# Tuning a minibinder against a GntR-family regulator

The starting design was an 81-residue helical minibinder, set against a mostly helical patch of a bacterial GntR-family transcriptional regulator.

Target: MNSTLHISQADSRPMYLQIMEQIRARIASGDWAAGRELPSIRALAASVNVSVITVKRAYLELEQEGVIVTRHGKGSFVAESGSTARELQLQKLDEHLRGAADIARQLGLSSDELLGRLRGIYPPVKPR

Starting binder: PSPYYWRRVFDAEDMREIREVYRAYRRELRRSGGDDEELRRRAKLRIARLLGAVDADDLRFVMRLLDGAFPYLPAEERAAQ

In silico complex, binder last:
């Protein structure tokens, strides 16, 4: 289990949002599969050196989004509806892509030039 | 979020501490007749510190939860407790 999350007090984003984003990313990548148990609230708070309230907030917000579920007396788990976390991350990706397209349009970039820039940032992964 | 959202955040241990600080604030208000709003604000800030709110976002979050919780706490502490 990789429970190491990266929380920065120098980052202007609230700590609870940083935790939420990293949990969403692990779920979207498959590192945390559907049904996997999340660290306990207190264990995560200790691990990343944040208050218990910060982690409570992050877990509750993720539960309200349907990304995790809480089973009373058992803990919090990645939601079994496998599309929810992925759908949320794909929506976030689409928002970033729209922003990039808007900037590209302002700069007069062709679609091919934009795609070339994306390939430089996100090159093909080498096969195993 | 629901005005009852605090019920999902504050566990039994948290609520014990909240009620203890709330009781102290109510006693001080009765004894001194001081500014209720100021005494209540001080109580909420004391609770936020006890629950470990360390940054501004945590503090705002806890203060909003306590604003929702305080109207539902007993006005008088039971003598048997």
């Amino acid at each position: 289990m990789n429970s190491t999350l990266h929380i920065s007090q120098a980052d202007s984003r609230p700590m609870y949002l940083q935790i939420m984003e990293q949990i969403r990313a692990r779920i979207a990548s498959g590192d945390w599969a559907a049904g996997r148990e999340l660290p306990s609230i207190r264990a995560l708070a200790a691990s990343v050196n944040v208050s218990v309230i910060t982690v409570k907030r992050a877990y509750l917000e993720l539960e309200q989004e349907g990304v995790i579920v809480t089973r009373h007396g058992k803990g919090s788990f990645v939601a079994e509806s496998g599309s929810t976390a992925r759908e949320l991350q794909l929506q976030k990706l689409d928002e970033h892509l729209r922003g990039a397209a808007d900037i590209a349009r302002q700069l007069g970039l062709s679609s091919d030039e934009l795609l070339g820039r994306l390939r430089g940032i996100y090159p093909p992964v080498k096969p195993r | 979020p629901s005005p009852y959202y605090w019920r999902r955040v504050f566990d039994a241990e948290d609520m014990r501490e909240i009620r203890e600080v709330y009781r102290a604030y109510r006693r001080e208000l009765r004894r001194s007749g001081g500014d209720d709003e100021e005494l209540r604000r001080r109580a909420k800030l004391r609770i936020a510190r006890l629950l470990g709110a360390v940054d501004a976002d945590d503090l705002r979050f806890v203060m909003r939860l306590l604003d929702g919780a305080f109207p539902y706490l007993p006005a008088e502490e039971r003598a048997a407790q």

On the binder's first helix, Y5 lay against target L60 and Q64, R8 paired with target E63, and V9's backbone hydrogen-bonded to target K56. Binder D11 and D14 formed salt bridges to that lysine. On the fourth helix, D58 hydrogen-bonded to target S51 and T54, while F61 and V62 covered target I53.

Every structure and binding change here came from a prediction model's assessment of the interface, not from experiment. Substitutions always refer to the binder.

## W6→D and D57→Y

Predicted binding was reduced. W6 had made no stable target contact, while D57 had touched target P14 and made a backbone hydrogen bond to target R57. The mutant could not be placed reliably, leaving the cause open.

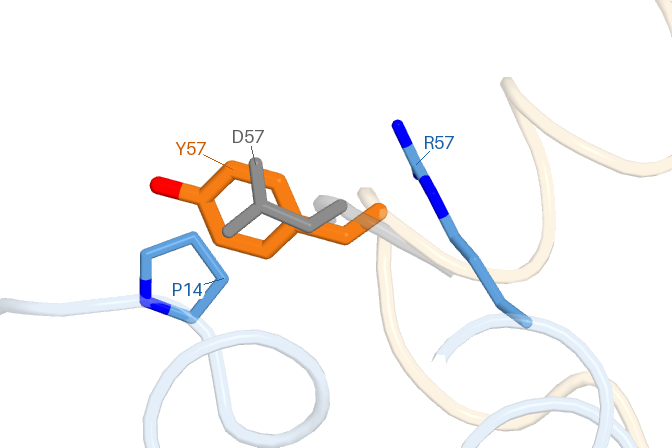
D57→Y near target P14 and R57, with the old side chain gray, the new one orange and target residues blue. Only one of the repeated predictions is pictured each time, with dashes for its possible hydrogen bonds; a bond that most other predictions lack is treated as absent in the text.

## R7→W and I18→V

This pair also reduced predicted binding. Neither original residue had consistently touched the target, and the mutant's placement was uncertain, so contacts offered no explanation.

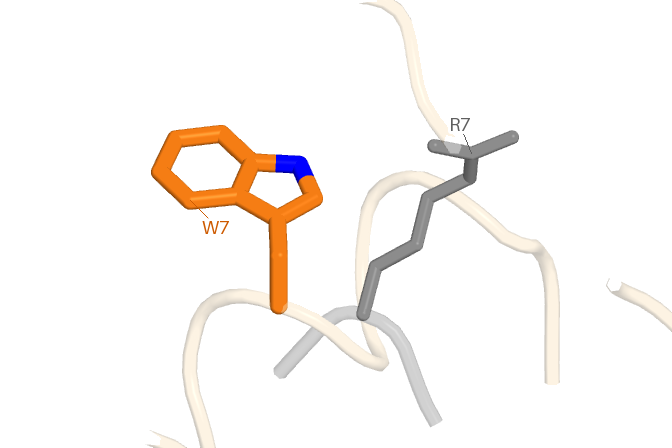
R7→W, with no target residue close enough to draw.

## G52→Q, D57→T and F61→E

Predicted binding was sharply reduced, and no trustworthy pose emerged. G52's backbone had bonded to target S51, D57 had met target P14, and F61 had rested against target I53 and R57. Replacing that ring with a charge was plausibly costly, though any of the three could have contributed.

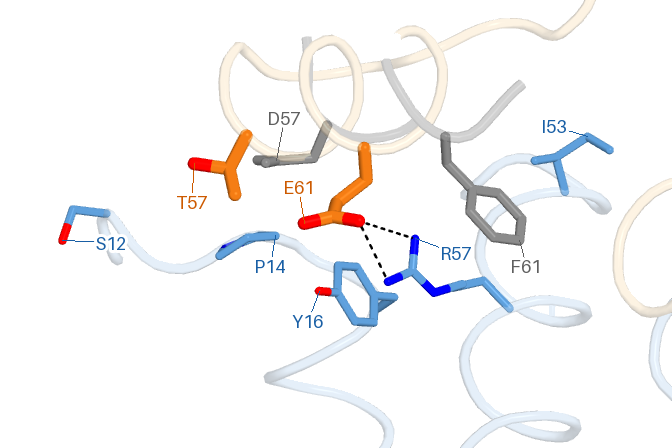
F61→E and D57→T near target P14, I53 and R57.

## V54→Q and R64→Y

Here predicted binding improved. Unlike valine, Q54 leaned against target S51 and hydrogen-bonded to its backbone. Tyrosine made no lasting contact, but removed a positive charge near target R57. Either gain may have outweighed the contacts lost by binder D11, L51 and G52. This mutant became the parent sequence.

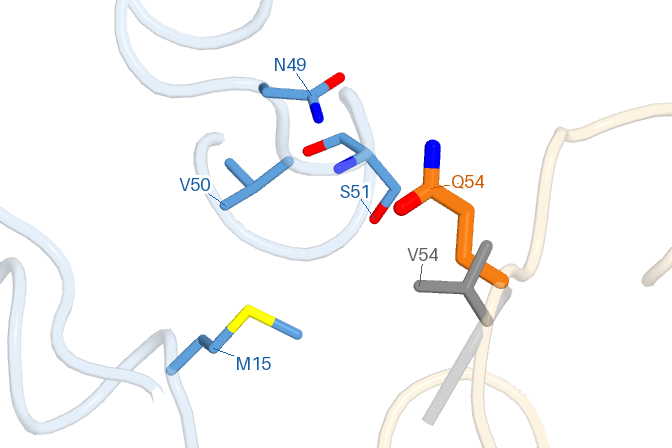
V54→Q beside target M15, N49, V50 and S51.

## P1→L and E13→A

Predicted binding improved, although E13 gave up a salt bridge to target R42 and neither new residue engaged the target. Binder Y4 now reached target E95, H96 and G99, perhaps through an indirect shift. Both substitutions were carried forward.

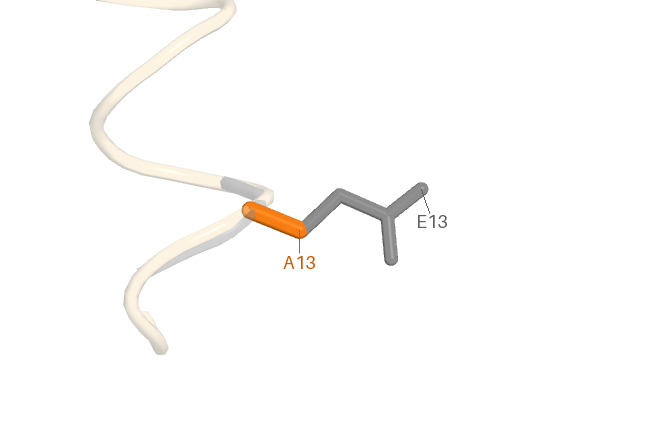
E13→A, with the old binder overlaid on the new pose and no target residue close enough to draw.

## R8→S, D14→M and L51→I

These produced a large reduction in predicted binding, with no dependable pose. R8 had formed salt bridges with target E63 and E95, and D14 with target K56, while L51 only grazed target I53. Neutralizing both charges seemed the likeliest cause.

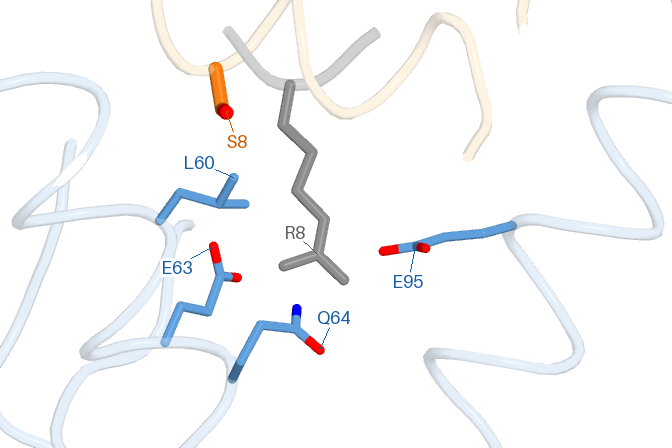
R8→S, overlaid on the earlier pose, near target L60, E63, Q64 and E95.

## P3→N, D14→E and E20→R

The mutant showed improved predicted binding. E14 preserved the salt bridge to target K56, possibly helped by its longer reach, although its contribution was not isolated. N3 lost proline's contact with target H96, Y4's recent contacts disappeared, and position 20 remained uninvolved. This became the parent sequence.

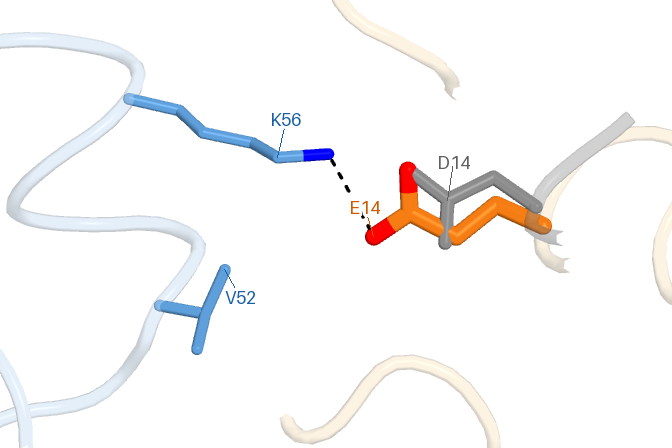
D14→E beside target V52 and K56.

## W6→D and D57→Y, in the new background

Predicted binding was greatly reduced. Y57 kept aspartate's contact with target P14 and added target Y16, and E14 gained a salt bridge to target R42. However, Y5 slipped off target Q64. Position 6 engaged the target in neither form, so losing tryptophan may have unsettled the first helix.

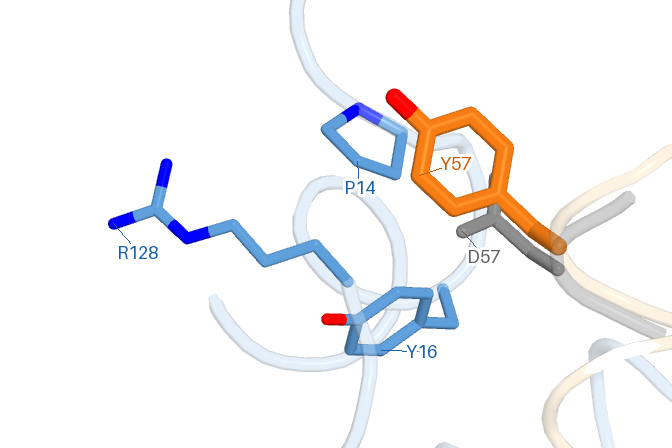
D57→Y near target P14, Y16 and R128, with the old binder overlaid on the new pose.

## Y5→N, D57→Y and L59→V

Together these reduced predicted binding. The smaller N5 lost tyrosine's contacts with target L60 and Q64, including the hydrogen bond, and V9 and F61 also shed contacts. Y57 added target Y16 and R57, and Y4 found target L60 and E61, apparently without compensating. Position 59 stayed outside the interface.

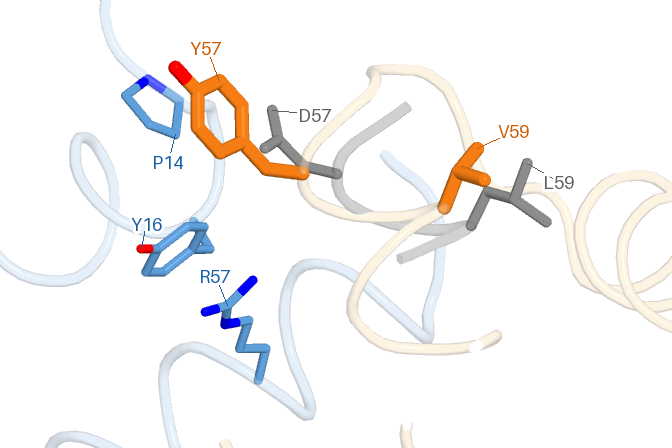
D57→Y and L59→V near target P14, Y16 and R57.

## D57→Y and L66→A

Again, predicted binding was reduced. Tyrosine simply touched target P14 as aspartate had, and position 66 made no persistent contact either way. Shrinking the leucine might have loosened the binder's own packing, but the interface did not show why.

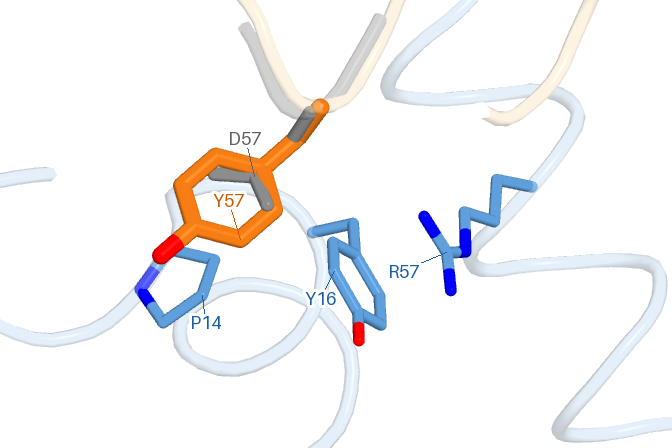
D57→Y beside target P14, Y16 and R57.

## Y5→Q and V62→Q

A steep reduction in predicted binding followed. Q5 still touched target L60 but lost Q64, while binder L1 moved onto both. Q62 kept valine's contact with target I53, placing a polar amide against a hydrophobic side chain. Either substitution could have been responsible.

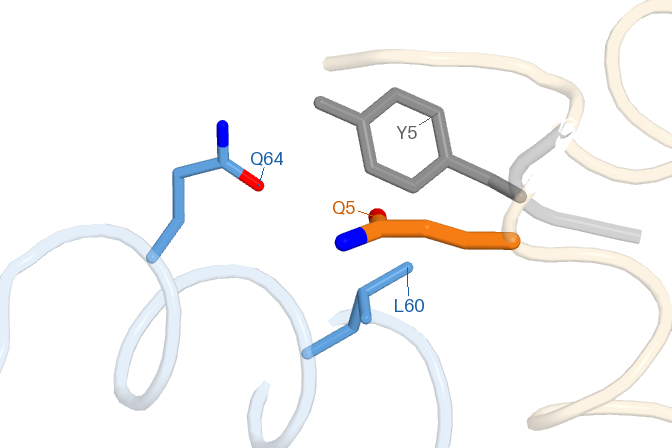
Y5→Q beside target L60 and Q64.

## L1→Q, G52→K and D58→S

This combination reduced predicted binding. D58 had hydrogen-bonded to target S51 and T54 and touched I53; the shorter serine kept only the T54 bond, a plausible cause. Position 52 still just brushed the target, and position 1 stayed free. New contacts from D11 to target K56 and F61 to target I53 did not offset the loss.

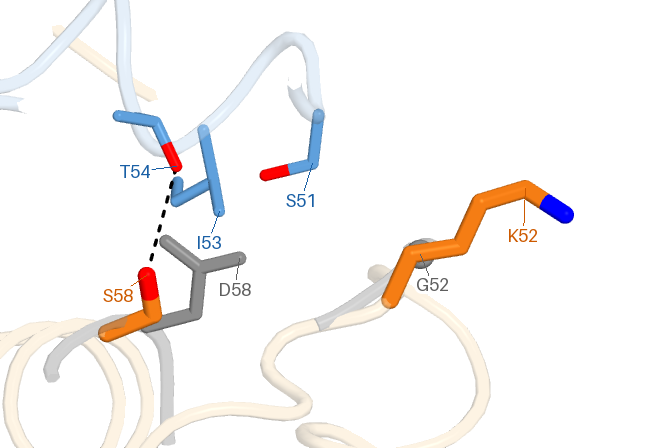
D58→S and G52→K near target S51, I53 and T54.

## D35→S and D57→Y

Predicted binding was essentially unchanged, and the parent sequence stayed. Position 35 remained outside the interface, while Y57 kept target P14, added Y16 and made a backbone hydrogen bond to R57. Tyrosine therefore looked tolerated, pointing suspicion toward its companions in earlier mutants.

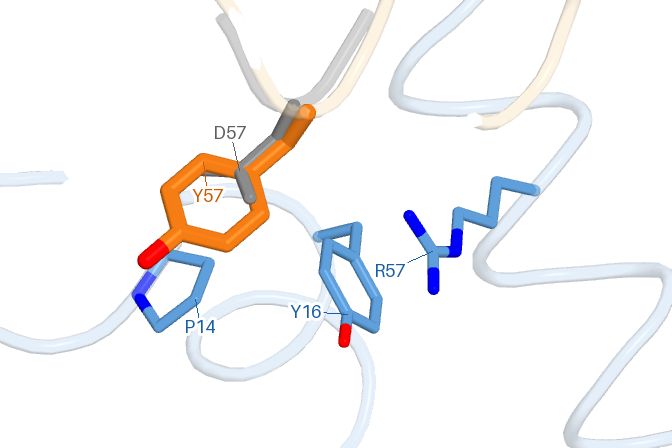
D57→Y with target P14, Y16 and R57.

## W6→D, E37→R and D57→Y

Predicted binding was strongly reduced. Positions 6 and 37 made no stable target contact before or after, and Y57 again added target Y16 to P14. Y5, however, lost both target L60 and Q64, reinforcing the inference that W6 supported its neighbor.

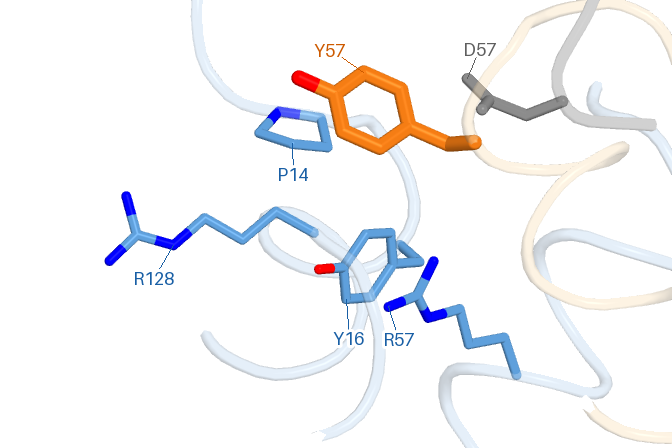
D57→Y near target P14, Y16, R57 and R128.

## A56→P and P71→V

The result was reduced predicted binding. Neither position engaged the target before or after, but Q54 lost its packing against target S51 while D58 settled against target T54. Proline may have distorted the start of the fourth helix.

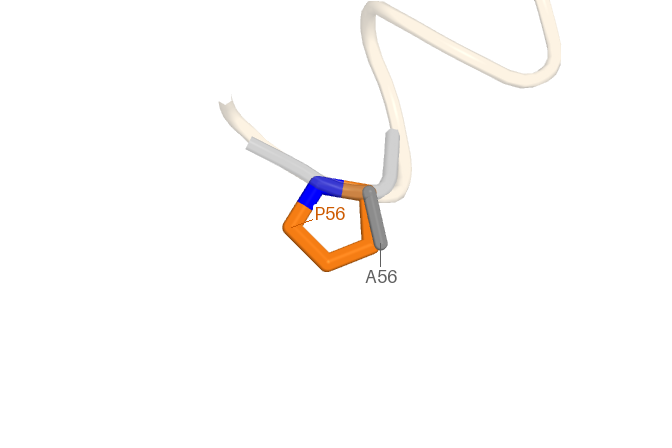
A56→P, with the old binder overlaid on the new pose and no target residue close enough to draw.

## F10→L and R60→E

These greatly reduced predicted binding. Position 10 only skimmed target K56 in either form, and position 60 had no regular partner. Y5 lost its hydrogen bond to target Q64, while L51 gained target I53. Those shifts hardly explained so large a drop.

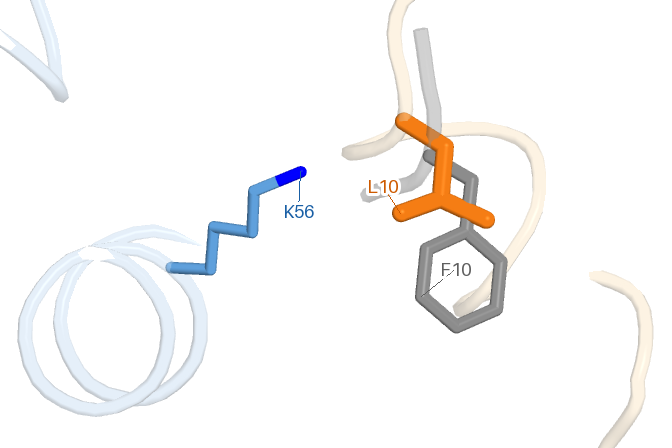
F10→L beside target K56, with the old binder overlaid on the new pose.

## The resulting design

The best design carried P1→L, P3→N, E13→A, D14→E, E20→R, V54→Q and R64→Y. Its predicted binding was greatly improved over the start, with a confidently modelled interface.

Final binder: LSNYYWRRVFDAAEMREIRRVYRAYRRELRRSGGDDEELRRRAKLRIARLLGAQDADDLRFVMYLLDGAFPYLPAEERAAQ

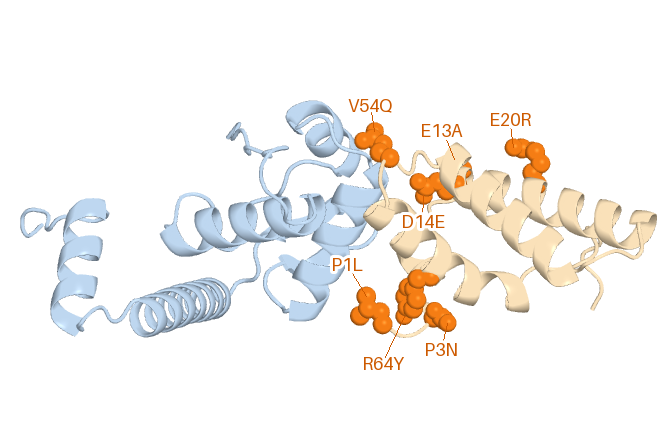
The final complex, with the target pale blue, the binder pale orange and the substituted side chains as orange spheres.

## What this target wants

Because substitutions came in groups, each preference remained an inference. On one side of the interface, the predictions favored tyrosine at binder position 5, spanning target L60 and Q64, with V9's backbone and an acidic residue at 14 holding target K56.

On the other, they favored glutamine at binder position 54 beside target S51, and aspartate at 58 bonding to target S51 and T54. Hydrophobic F61 suited target R57 and L60, and V62 suited target I53. Binder position 57, against target P14, appeared to accept aspartate or tyrosine.

The predictions argued against small or amide side chains at binder position 5, polar replacements at 61 and 62, neutralizing 8 and 14 together, and proline at 56. They also favored removing the positive charge near target R57 and preserving residues such as W6 and L66, which may support the interface from behind.